Target, a surface-adhesin E family protein from Luteimonas (possibly a single domain of it): MTRLPPLLASLALLVTVAHTAQAARWLHVATTPGETVVEIDADAISGSGEQVQVWVRYLFGPDAGRVVAGQVAHQAVTLTRVDCGTRSSGVLESGYHDASGRVLRRQAYDAPRMEPIRQGSTMEAVAEQVCG

Starting antibody Fv: VH: QVQLVQSGAEVKKPGSSVKVSCKASGGTLFTYAVSWVRQAPGQGLEWMGGIVPIFGATNYAQKFQGRVTITADESTSTAYMELSSLRSEDTAVYYCARRDFFDDDGDDIWGQGTMVTVSS VL: DIQMTQSPSTLSASVGDRVTITCRASRDISRKLAWYQQKPGKAPKLLIYLASYLQSGVPSRFSGSGSGTEFTLTISSLQPDDFATYYCQQNNWNLPPTFGGGTKVEIK

Structure prediction before any mutation:
């Protein structure tokens, strides 16, 4: 008699977990002269002071994919650290994806090598959004 | 500002290998596409191959497939090009260059070049 | 690999002349074409990317045009600093990149 209610509660919890797995909300930041669309996950900007971390997505389009390791990547996604004070950036994690968003390869890095943000670059546009 | 500094000139015998280094100073190669380009004396530019270190991806010109190996070391911001089975026709200046992989830019920063001479 | 045919191979011109260099791709490359300048003993210098975009720091007398298979580099009024060799490059990573044969611009 008491076995059924606990199982229903467990099933309800699993359904709740599934409903919280939502895609990031991508904010458009720039479109390059080559028509690469650059977006950030505006809801997942983290960090404090002058150092910010943000997911950046690059959409190459269906006919503009990049050949990477023998496969065609139509998207790239990076976890990027931006230092707003020094105006520099580096990559903590990177991945490339097919046109449907399926992960083809992903890598994470121990420490990013920070580089000055180049004037006119896509990263300058990202920094303008996340540094305020 | 970012500079690409290459290893020094080399003299090699036919049949041997050469490995040229390209180190970024004041920046990184990691998030860029790094190309290797050679120029024989009095001749034009020839693209050999390249690497995109952030994705661990290489691409090679058909002419050099099987003889060239391009690698990168993120910890030192250095790319390497190794050319094997050297012949006298491989005598050239070898350049590294970087470009933004995510934009469709050209190679805006170049190394100074490395002369490789292949002679018996 | 894409063959890039560049013409002329050598061009004699005077200061003030309008100079036009052409580059033809063996297949459609859209706008993925760059132009470089090279002086003896020096590395190439990027002038133009995506067929028509001027690289930062390059004088406005340089311009590029074209799409598909036919491309031009124009110098509107040749200056003494412009005597050099010019290369086009198809720079689509996928194809992979290839250079034209070069155009040497010499003083007349």
């Amino acid at each position: 008699m008491t076995r059924l209610p606990p199982l229903l509660a467990s099933l309800a919890l699993l359904v709740t977990v599934a409903h919280t797995a939502q895609a990031a909300r991508w904010l458009h930041v720039a479109t390059t002269p080559g028509e690469t669309v650059v977006e950030i996950d505006a809801d997942a900007i983290s960090g404090s002071g002058e150092q910010v971390q943000v997911w950046v997505r690059y959409l190459f389009g269906p006919d503009a994919g990049r050949v990477v390791a023998g496969q065609v990547a139509h998207q790239a996604v990076t976890l990027t650290r931006v230092d707003c004070g020094t105006r520099s950036s580096g990559v903590l994690e990177s991945g490339y994806h097919d046109a449907s968003g399926r992960v083809l390869r992903r890598q994470a890095y121990d420490a990013p090598r920070m580089e000055p943000i180049r004037q006119g670059s896509t990263m300058e546009a990202v920094a303008e959004q996340v540094c305020g | 500002q970012v500079q690409l500094v290459q290893s020094g000139a080399e003299v090699k015998k036919p049949g041997s290998s050469v490995k040229v280094s390209c180190k970024a100073s004041g920046g990184t190669l990691f998030t860029y596409a790094v190309s290797w380009v050679r120029q024989a004396p009095g001749q034009g530019l020839e693209w050999m191959g390249g690497i995109v270190p952030i994705f661990g991806a290489t691409n090679y010109a058909q002419k050099f497939q099987g003889r060239v190996t391009i690698t990168a070391d993120e910890s030192t911001s250095t790319a390497y090009m190794e050319l094997s089975s050297l012949r006298s026709e491989d005598t050239a200046v070898y350049y590294c260059a970087r470009r933004d992989f995510f934009d469709d830019d050209g190679d805006d920063i170049w190394g100074q070049g490395t002369m490789v001479t292949v002679s018996s | 690999d894409i063959q890039m045919t560049q013409s002329p191979s050598t061009l004699s011109a005077s200061v003030g002349d309008r100079v036009t260099i052409t580059c033809r791709a063996s297949r459609d490359i859209s706008r993925k074409l760059a132009w470089y300048q090279q002086k003896p003993g020096k590395a190439p210098k990027l002038l133009i990317y995506l067929a028509s975009y001027l690289q930062s720091g390059v004088p406005s007398r340089f311009s590029g045009s074209g799409s598909g298979t036919e491309f031009t580099l124009t110098i509107s009024s040749l200056q003494p600093d412009d005597f050099a060799t010019y290369y086009c490059q198809q720079n689509n990573w996928n194809l992979p990149p290839t250079f034209g044969g070069g155009t040497k611009v010499e003083i007349k």

The site lay on a set of target strands and their adjoining loops. It offered a largely hydrophobic patch (Tyr58, Phe60, Ala76, Val91, Tyr96, Tyr109) along with the charged Arg66, Arg113, Glu115 and Arg118. The VH loops made most of the starting contacts, while VL reached the loops around Pro33 and Gly65. Antibody residues are labelled VH or VL and numbered sequentially along each chain; unlabelled residues belong to the target. All structures and statements about binding here came from computation, and none from experiment.

## Design 1: VH F101Y/F102L

In CDR-H3, VH Phe101 lay against Arg66 and hydrogen-bonded to it through its backbone, while VH Phe102 rested on Tyr58, Phe60 and Ala76. With tyrosine and leucine in their places, computed binding stayed about level, and the starting design was kept. VH Tyr101 only grazed the target, and VH Leu102 held Tyr58 and Phe60 but not Ala76. A smaller hydrophobic side chain apparently could cover much of this patch.

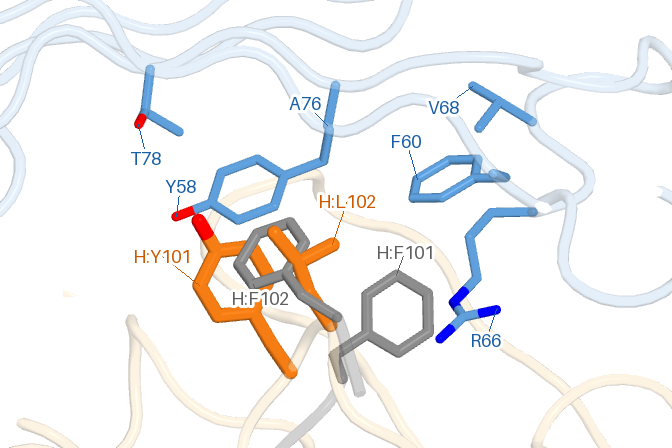
VH F101Y/F102L near Tyr58, Phe60, Arg66 and Ala76, with old side chains in gray, new ones in orange and target residues in blue. Dashes in these pictures mark polar contacts in a single prediction; the text counts only contacts that most of the models share.

## Design 2: VL K32Y

VL Lys32 of CDR-L1 sat close to Arg66, a like charge. Changing it to tyrosine had a neutral predicted effect and was not adopted. The ring merely brushed Gly34 and Ala64, and VH contacts with Arg113 and Val68 were lost. Any relief from repulsion may have been small or offset by those losses.

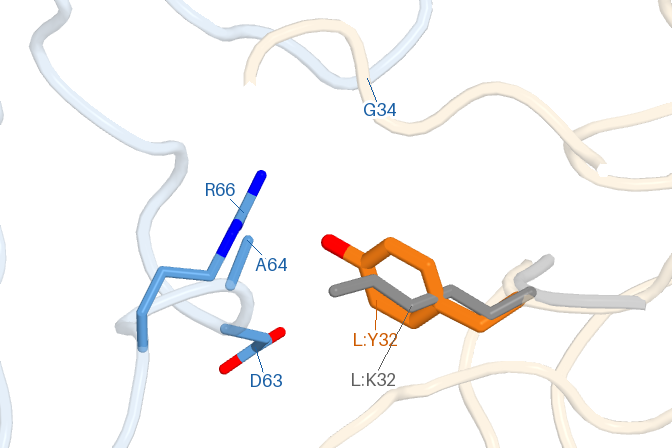
VL K32Y beside Gly34, Asp63, Ala64 and Arg66.

## Design 3: VH A57S

VH Ala57 in CDR-H2 made only glancing contact with Val68 and Ala69. The modelled interaction was essentially unchanged by serine, so alanine stayed. The serine just reached Val67 and its hydroxyl found no target partner, which probably explains the indifference.

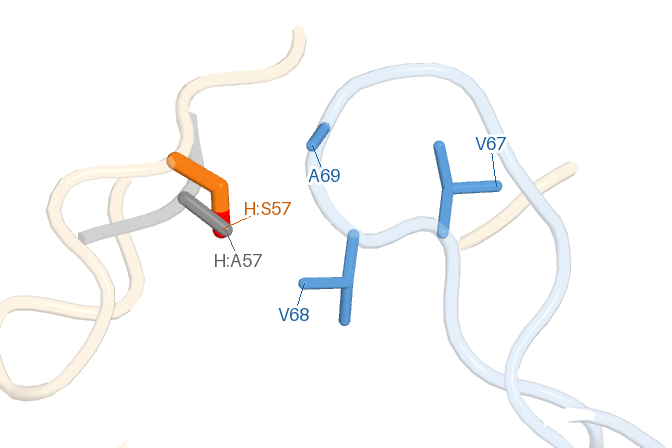
VH A57S with Val67, Val68 and Ala69.

## Design 4: VH Y32K/G56V

VH Tyr32 of CDR-H1 leaned on Glu115 and hydrogen-bonded to it, and VH Gly56 of CDR-H2 skimmed Arg105. By the model, the double change was about as likely to bind as the starting design, and it was set aside. VH Lys32 formed a salt bridge with Glu115, while VH Val56 made no lasting contact. One favorable interaction with the glutamate seems to have replaced another.

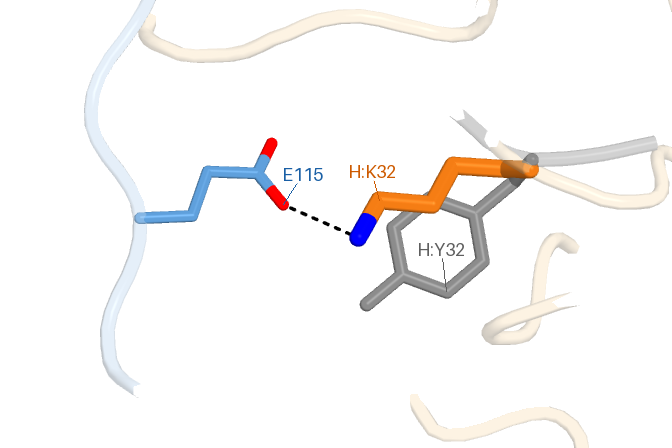
VH Y32K next to Glu115.

## Design 5: VH F55G/F102W

VH Phe55 in CDR-H2 covered Val68 and Tyr96, with a backbone hydrogen bond to Arg105, and VH Phe102 occupied the Tyr58, Phe60 and Ala76 patch. Computed binding hardly moved, and neither change was retained. VH Gly55 preserved only the backbone bond. VH Trp102 filled the same patch as before and added backbone hydrogen bonds to Thr36 and Arg66, so a gain at one position may have masked a loss at the other.

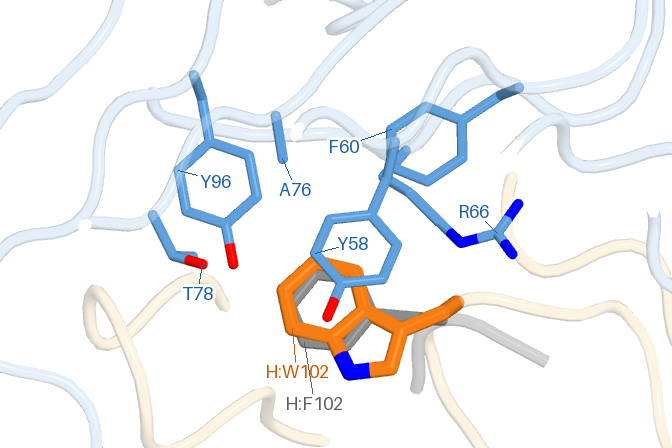
VH F102W among Tyr58, Phe60, Arg66 and Ala76.

## Design 6: VH F101Y and VL N91D

VH Phe101, which lay along Arg66, again became tyrosine, now alongside an aspartate for VL Asn91, a CDR-L3 residue with no regular target contact. Computed binding went up, and this became the best design so far. VH Tyr101 both stacked against Arg66 and hydrogen-bonded to it, and new contacts arose with Ala76, Arg118 and Ser121. VL Asp91 stayed off the target, although its charge may have suited the arginine-rich site. Because the tyrosine had brought no gain with a different partner in design 1, neither change could be credited alone.

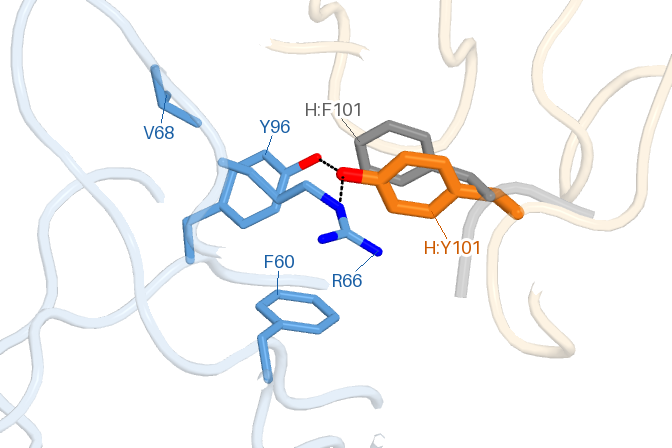
VH F101Y with Phe60, Arg66, Val68 and Tyr96.

## Design 7: VH T28Y

VH Thr28 of CDR-H1 touched Arg113 and Glu115 and bonded to the latter through its backbone. Tyrosine was predicted neither to stabilize nor to destabilize the complex appreciably, and design 6 stood. The ring reproduced the threonine's contacts, suggesting that extra bulk had little to add here.

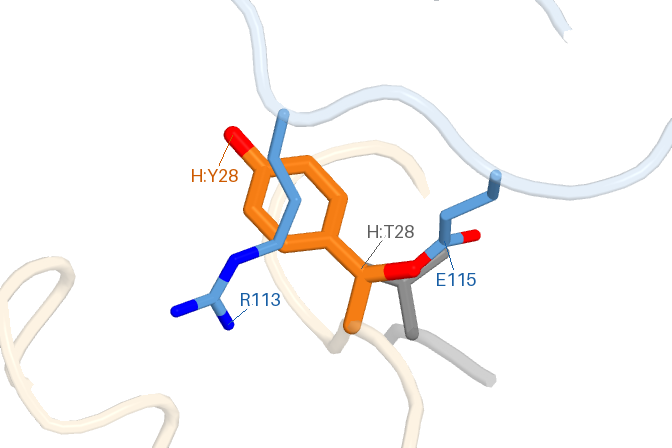
VH T28Y beside Arg113 and Glu115.

## Design 8: VH Y101R

Arginine replaced VH Tyr101, the residue stacked on and hydrogen-bonded to Arg66. The modelled interaction got weaker, and the change was dropped. VH Arg101 made only slight contact with Arg66, Thr78 and Val91, the antibody shifted on the target, and CDR-H2 lost contacts with Ser94 and Ala76. Repulsion between the new arginine and Arg66 was a likely cause.

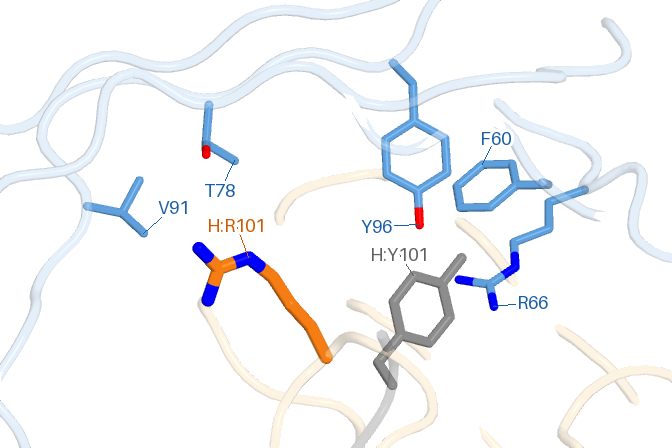
VH Y101R near Arg66, Thr78, Val91 and Tyr96.

## Design 9: VH D104N and VL R31W

Both residues engaged the same stretch of target: VH Asp104 hydrogen-bonded to Thr32 and touched Gly34, and VL Arg31 bonded to the backbone of Pro33. The predicted effect was negative, leaving design 6 in place. Neither the asparagine nor the tryptophan held on to the target. The lost polar contacts probably mattered, but their separate shares could not be resolved.

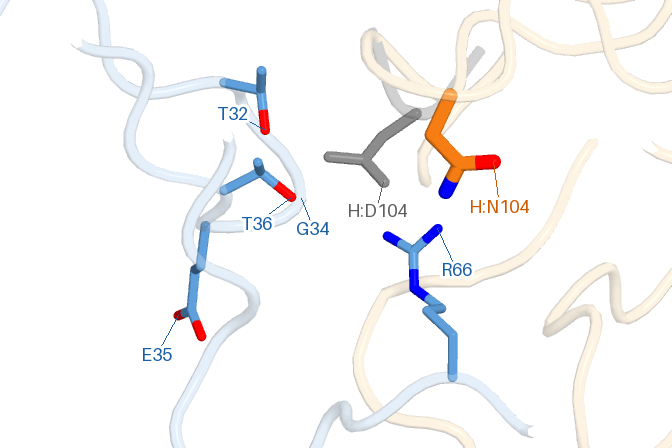
VH D104N with Thr32, Gly34, Glu35 and Arg66.

## Design 10: VH D108E

VH Asp108, near the end of CDR-H3, had no persistent contact with the target. Lengthening it to glutamate was predicted to stabilize the complex, and the result became the best design so far. VH Glu108 did not engage the target either, but its neighbor VH Asp107 gained a salt bridge with Arg118, while other contacts came and went. The benefit was presumably indirect, perhaps a small adjustment of the loop that presented its acidic residues better.

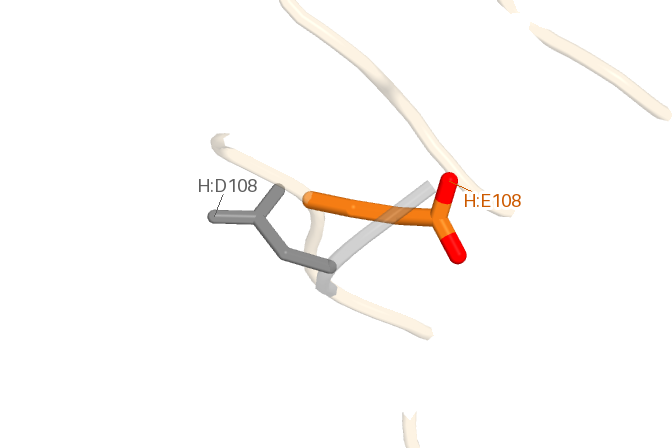
VH D108E, with no target residue near enough to be drawn.

## Design 11: VH D103L/D105K

VH Asp103 and VH Asp105 each formed a salt bridge with Arg118, and VH Asp103 also hydrogen-bonded to the side chain and backbone of Thr122. Computed binding went down sharply, and design 10 was kept. VH Leu103 made only nonpolar contact with Thr32 and Thr122, and VH Lys105 disengaged. Removing both carboxylates while bringing a positive charge toward Arg118 plausibly accounted for the large loss.

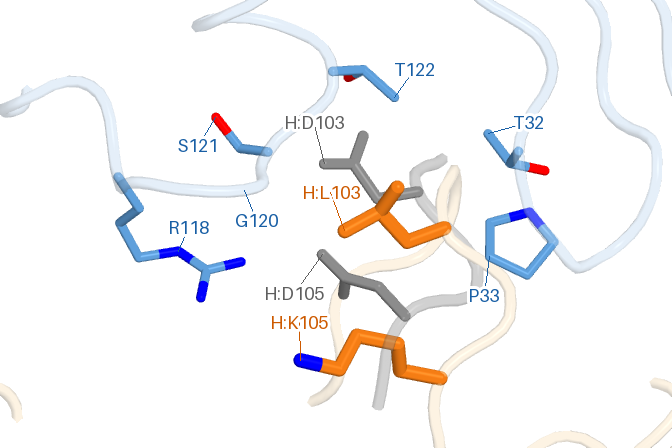
VH D103L/D105K around Thr32, Arg118, Ser121 and Thr122.

## Design 12: VH D103Y

Here VH Asp103, the link to both Arg118 and Thr122, was changed on its own. The tyrosine variant was less likely to bind, by the model, and was not taken further. Its ring sat loosely by Thr32, Pro33 and Thr122 with none of the aspartate's polar bonds, and a salt bridge from VH Asp100 to Arg118 also disappeared. This spot appeared to need a compact, charged hydrogen-bond acceptor more than added surface.

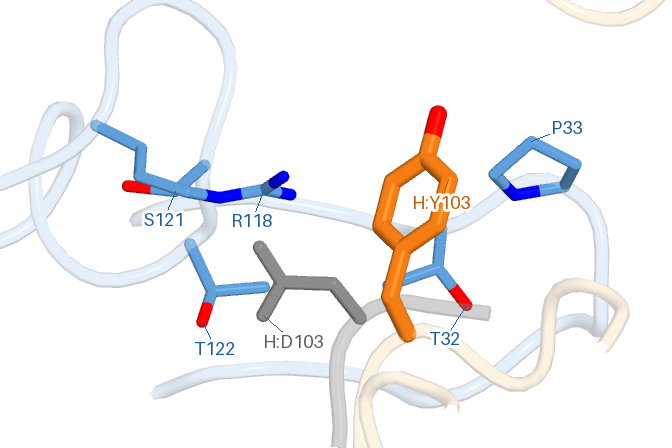
VH D103Y with Thr32, Pro33, Arg118 and Thr122.

## Design 13: VH I54Y/Y101F

VH Ile54 of CDR-H2 nestled against Val91 and Ser94, with a backbone bond to Tyr109, and VH Tyr101 hydrogen-bonded to Arg66 and Tyr96. The pair of changes was predicted to destabilize the complex, so design 10 remained the best design so far. VH Tyr54 made new contacts with Thr78, Gly95 and Tyr96 but gave up Val91 and Tyr109. VH Phe101 stayed on Arg66 yet, lacking a hydroxyl, lost the bond to Tyr96. The salt bridge from VH Asp103 to Arg118 also broke, and these losses may together have outweighed the gains.

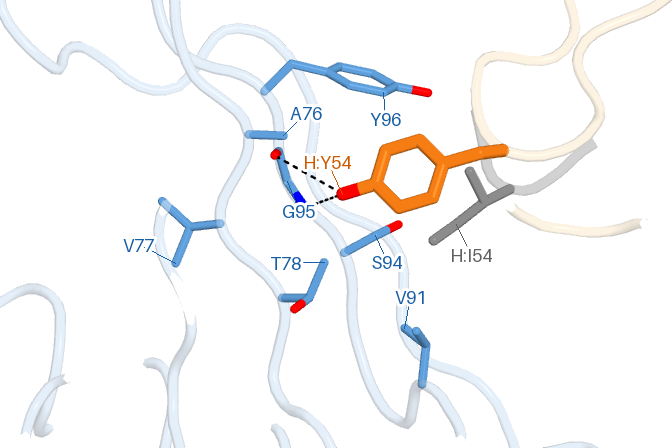
VH I54Y among Thr78, Val91, Ser94, Gly95 and Tyr96.

## Design 14: VH Y101E and VL Y53G

Glutamate replaced VH Tyr101 between Arg66 and Tyr96, and glycine replaced VL Tyr53, a CDR-L2 residue resting on Pro33. The modelled interaction got stronger, and both changes were carried forward. VH Glu101 formed a salt bridge with Arg66 while keeping hydrogen bonds to it and to Tyr96. VL Gly53 left the interface, and VH Asp104 took up contact with Pro33. Charge pairing with Arg66 would fit the opposite result with arginine in design 8, although the glutamate was never tested alone.

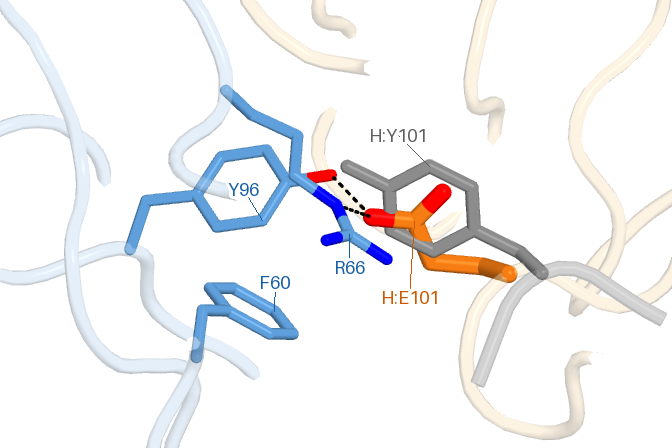
VH Y101E with Phe60, Arg66 and Tyr96.

## Design 15: VH G56R/E101Y

VH Gly56 bonded to Arg105 through its backbone, and VH Glu101 held the salt bridge with Arg66. With arginine and tyrosine in these positions, computed binding went down, and the changes were discarded. VH Arg56 offered only the same backbone bond. VH Tyr101 touched and hydrogen-bonded to Arg66 and Tyr96 but could not form a salt bridge. That loss, a new positive charge near Arg105, or both could have been responsible.

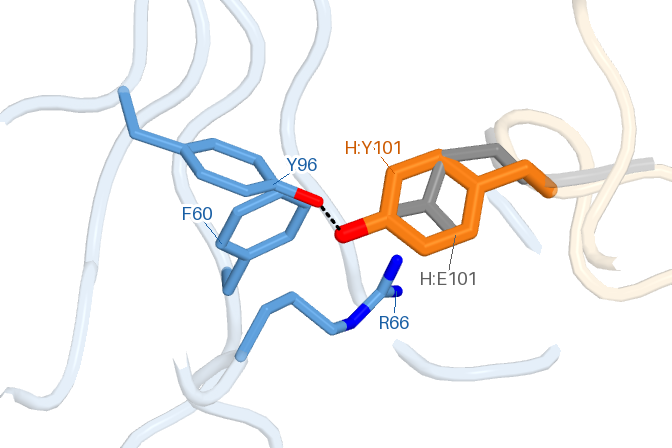
VH E101Y beside Phe60, Arg66 and Tyr96.

## Overall result

Design 14 was the best overall, carrying VH F101E/D108E and VL Y53G/N91D. Its modelled interaction was much stronger than that of the starting design, and its interface was predicted with confidence.

Final sequence: VH: QVQLVQSGAEVKKPGSSVKVSCKASGGTLFTYAVSWVRQAPGQGLEWMGGIVPIFGATNYAQKFQGRVTITADESTSTAYMELSSLRSEDTAVYYCARRDEFDDDGDEIWGQGTMVTVSS VL: DIQMTQSPSTLSASVGDRVTITCRASRDISRKLAWYQQKPGKAPKLLIYLASGLQSGVPSRFSGSGSGTEFTLTISSLQPDDFATYYCQQDNWNLPPTFGGGTKVEIK

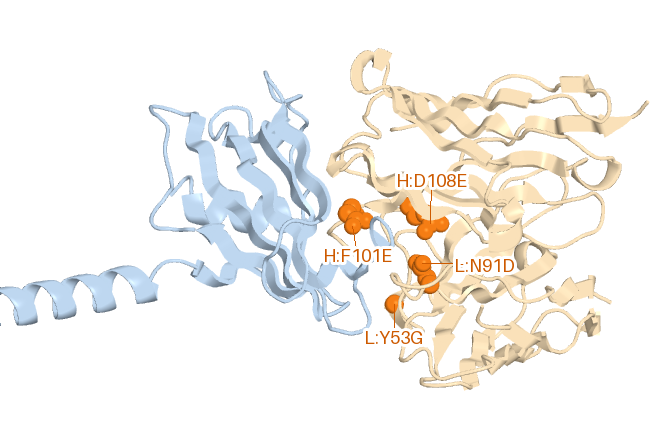
The final complex, with the target in pale blue, the antibody in pale orange and side chains that differ from the start as orange spheres.

## What the predictions favored

Above all, the predictions favored an acidic CDR-H3 facing the target's arginines. VH Glu101 paired with Arg66 and bonded to Tyr96, while VH Asp103, Asp105 and Asp107 gathered around Arg118. The clearest single requirement was the aspartate at VH 103, which also secured Thr122. VH Asp104 and VL Arg31 supplied hydrogen bonds to the stretch from Thr32 to Gly34. Acidic residues without direct contact, at VH 108 and VL 91, also accompanied predicted gains.

Hydrophobic side chains covered the strands: VH Phe102 on Tyr58, VH Ile54 on Val91 and Ser94, VH Phe55 on Ala76 and Tyr96, and VH Phe30 on Tyr109. VH 102 appeared tolerant of size, although it was varied only in paired changes. Added aromatic bulk at VH 28 or VL 32 brought no computed benefit.

The features to avoid, by the model, were positive charge facing Arg66 or Arg118, hydrophobic or aromatic replacements for VH Asp103, and loss of the hydrogen bonds to Thr32 and Pro33.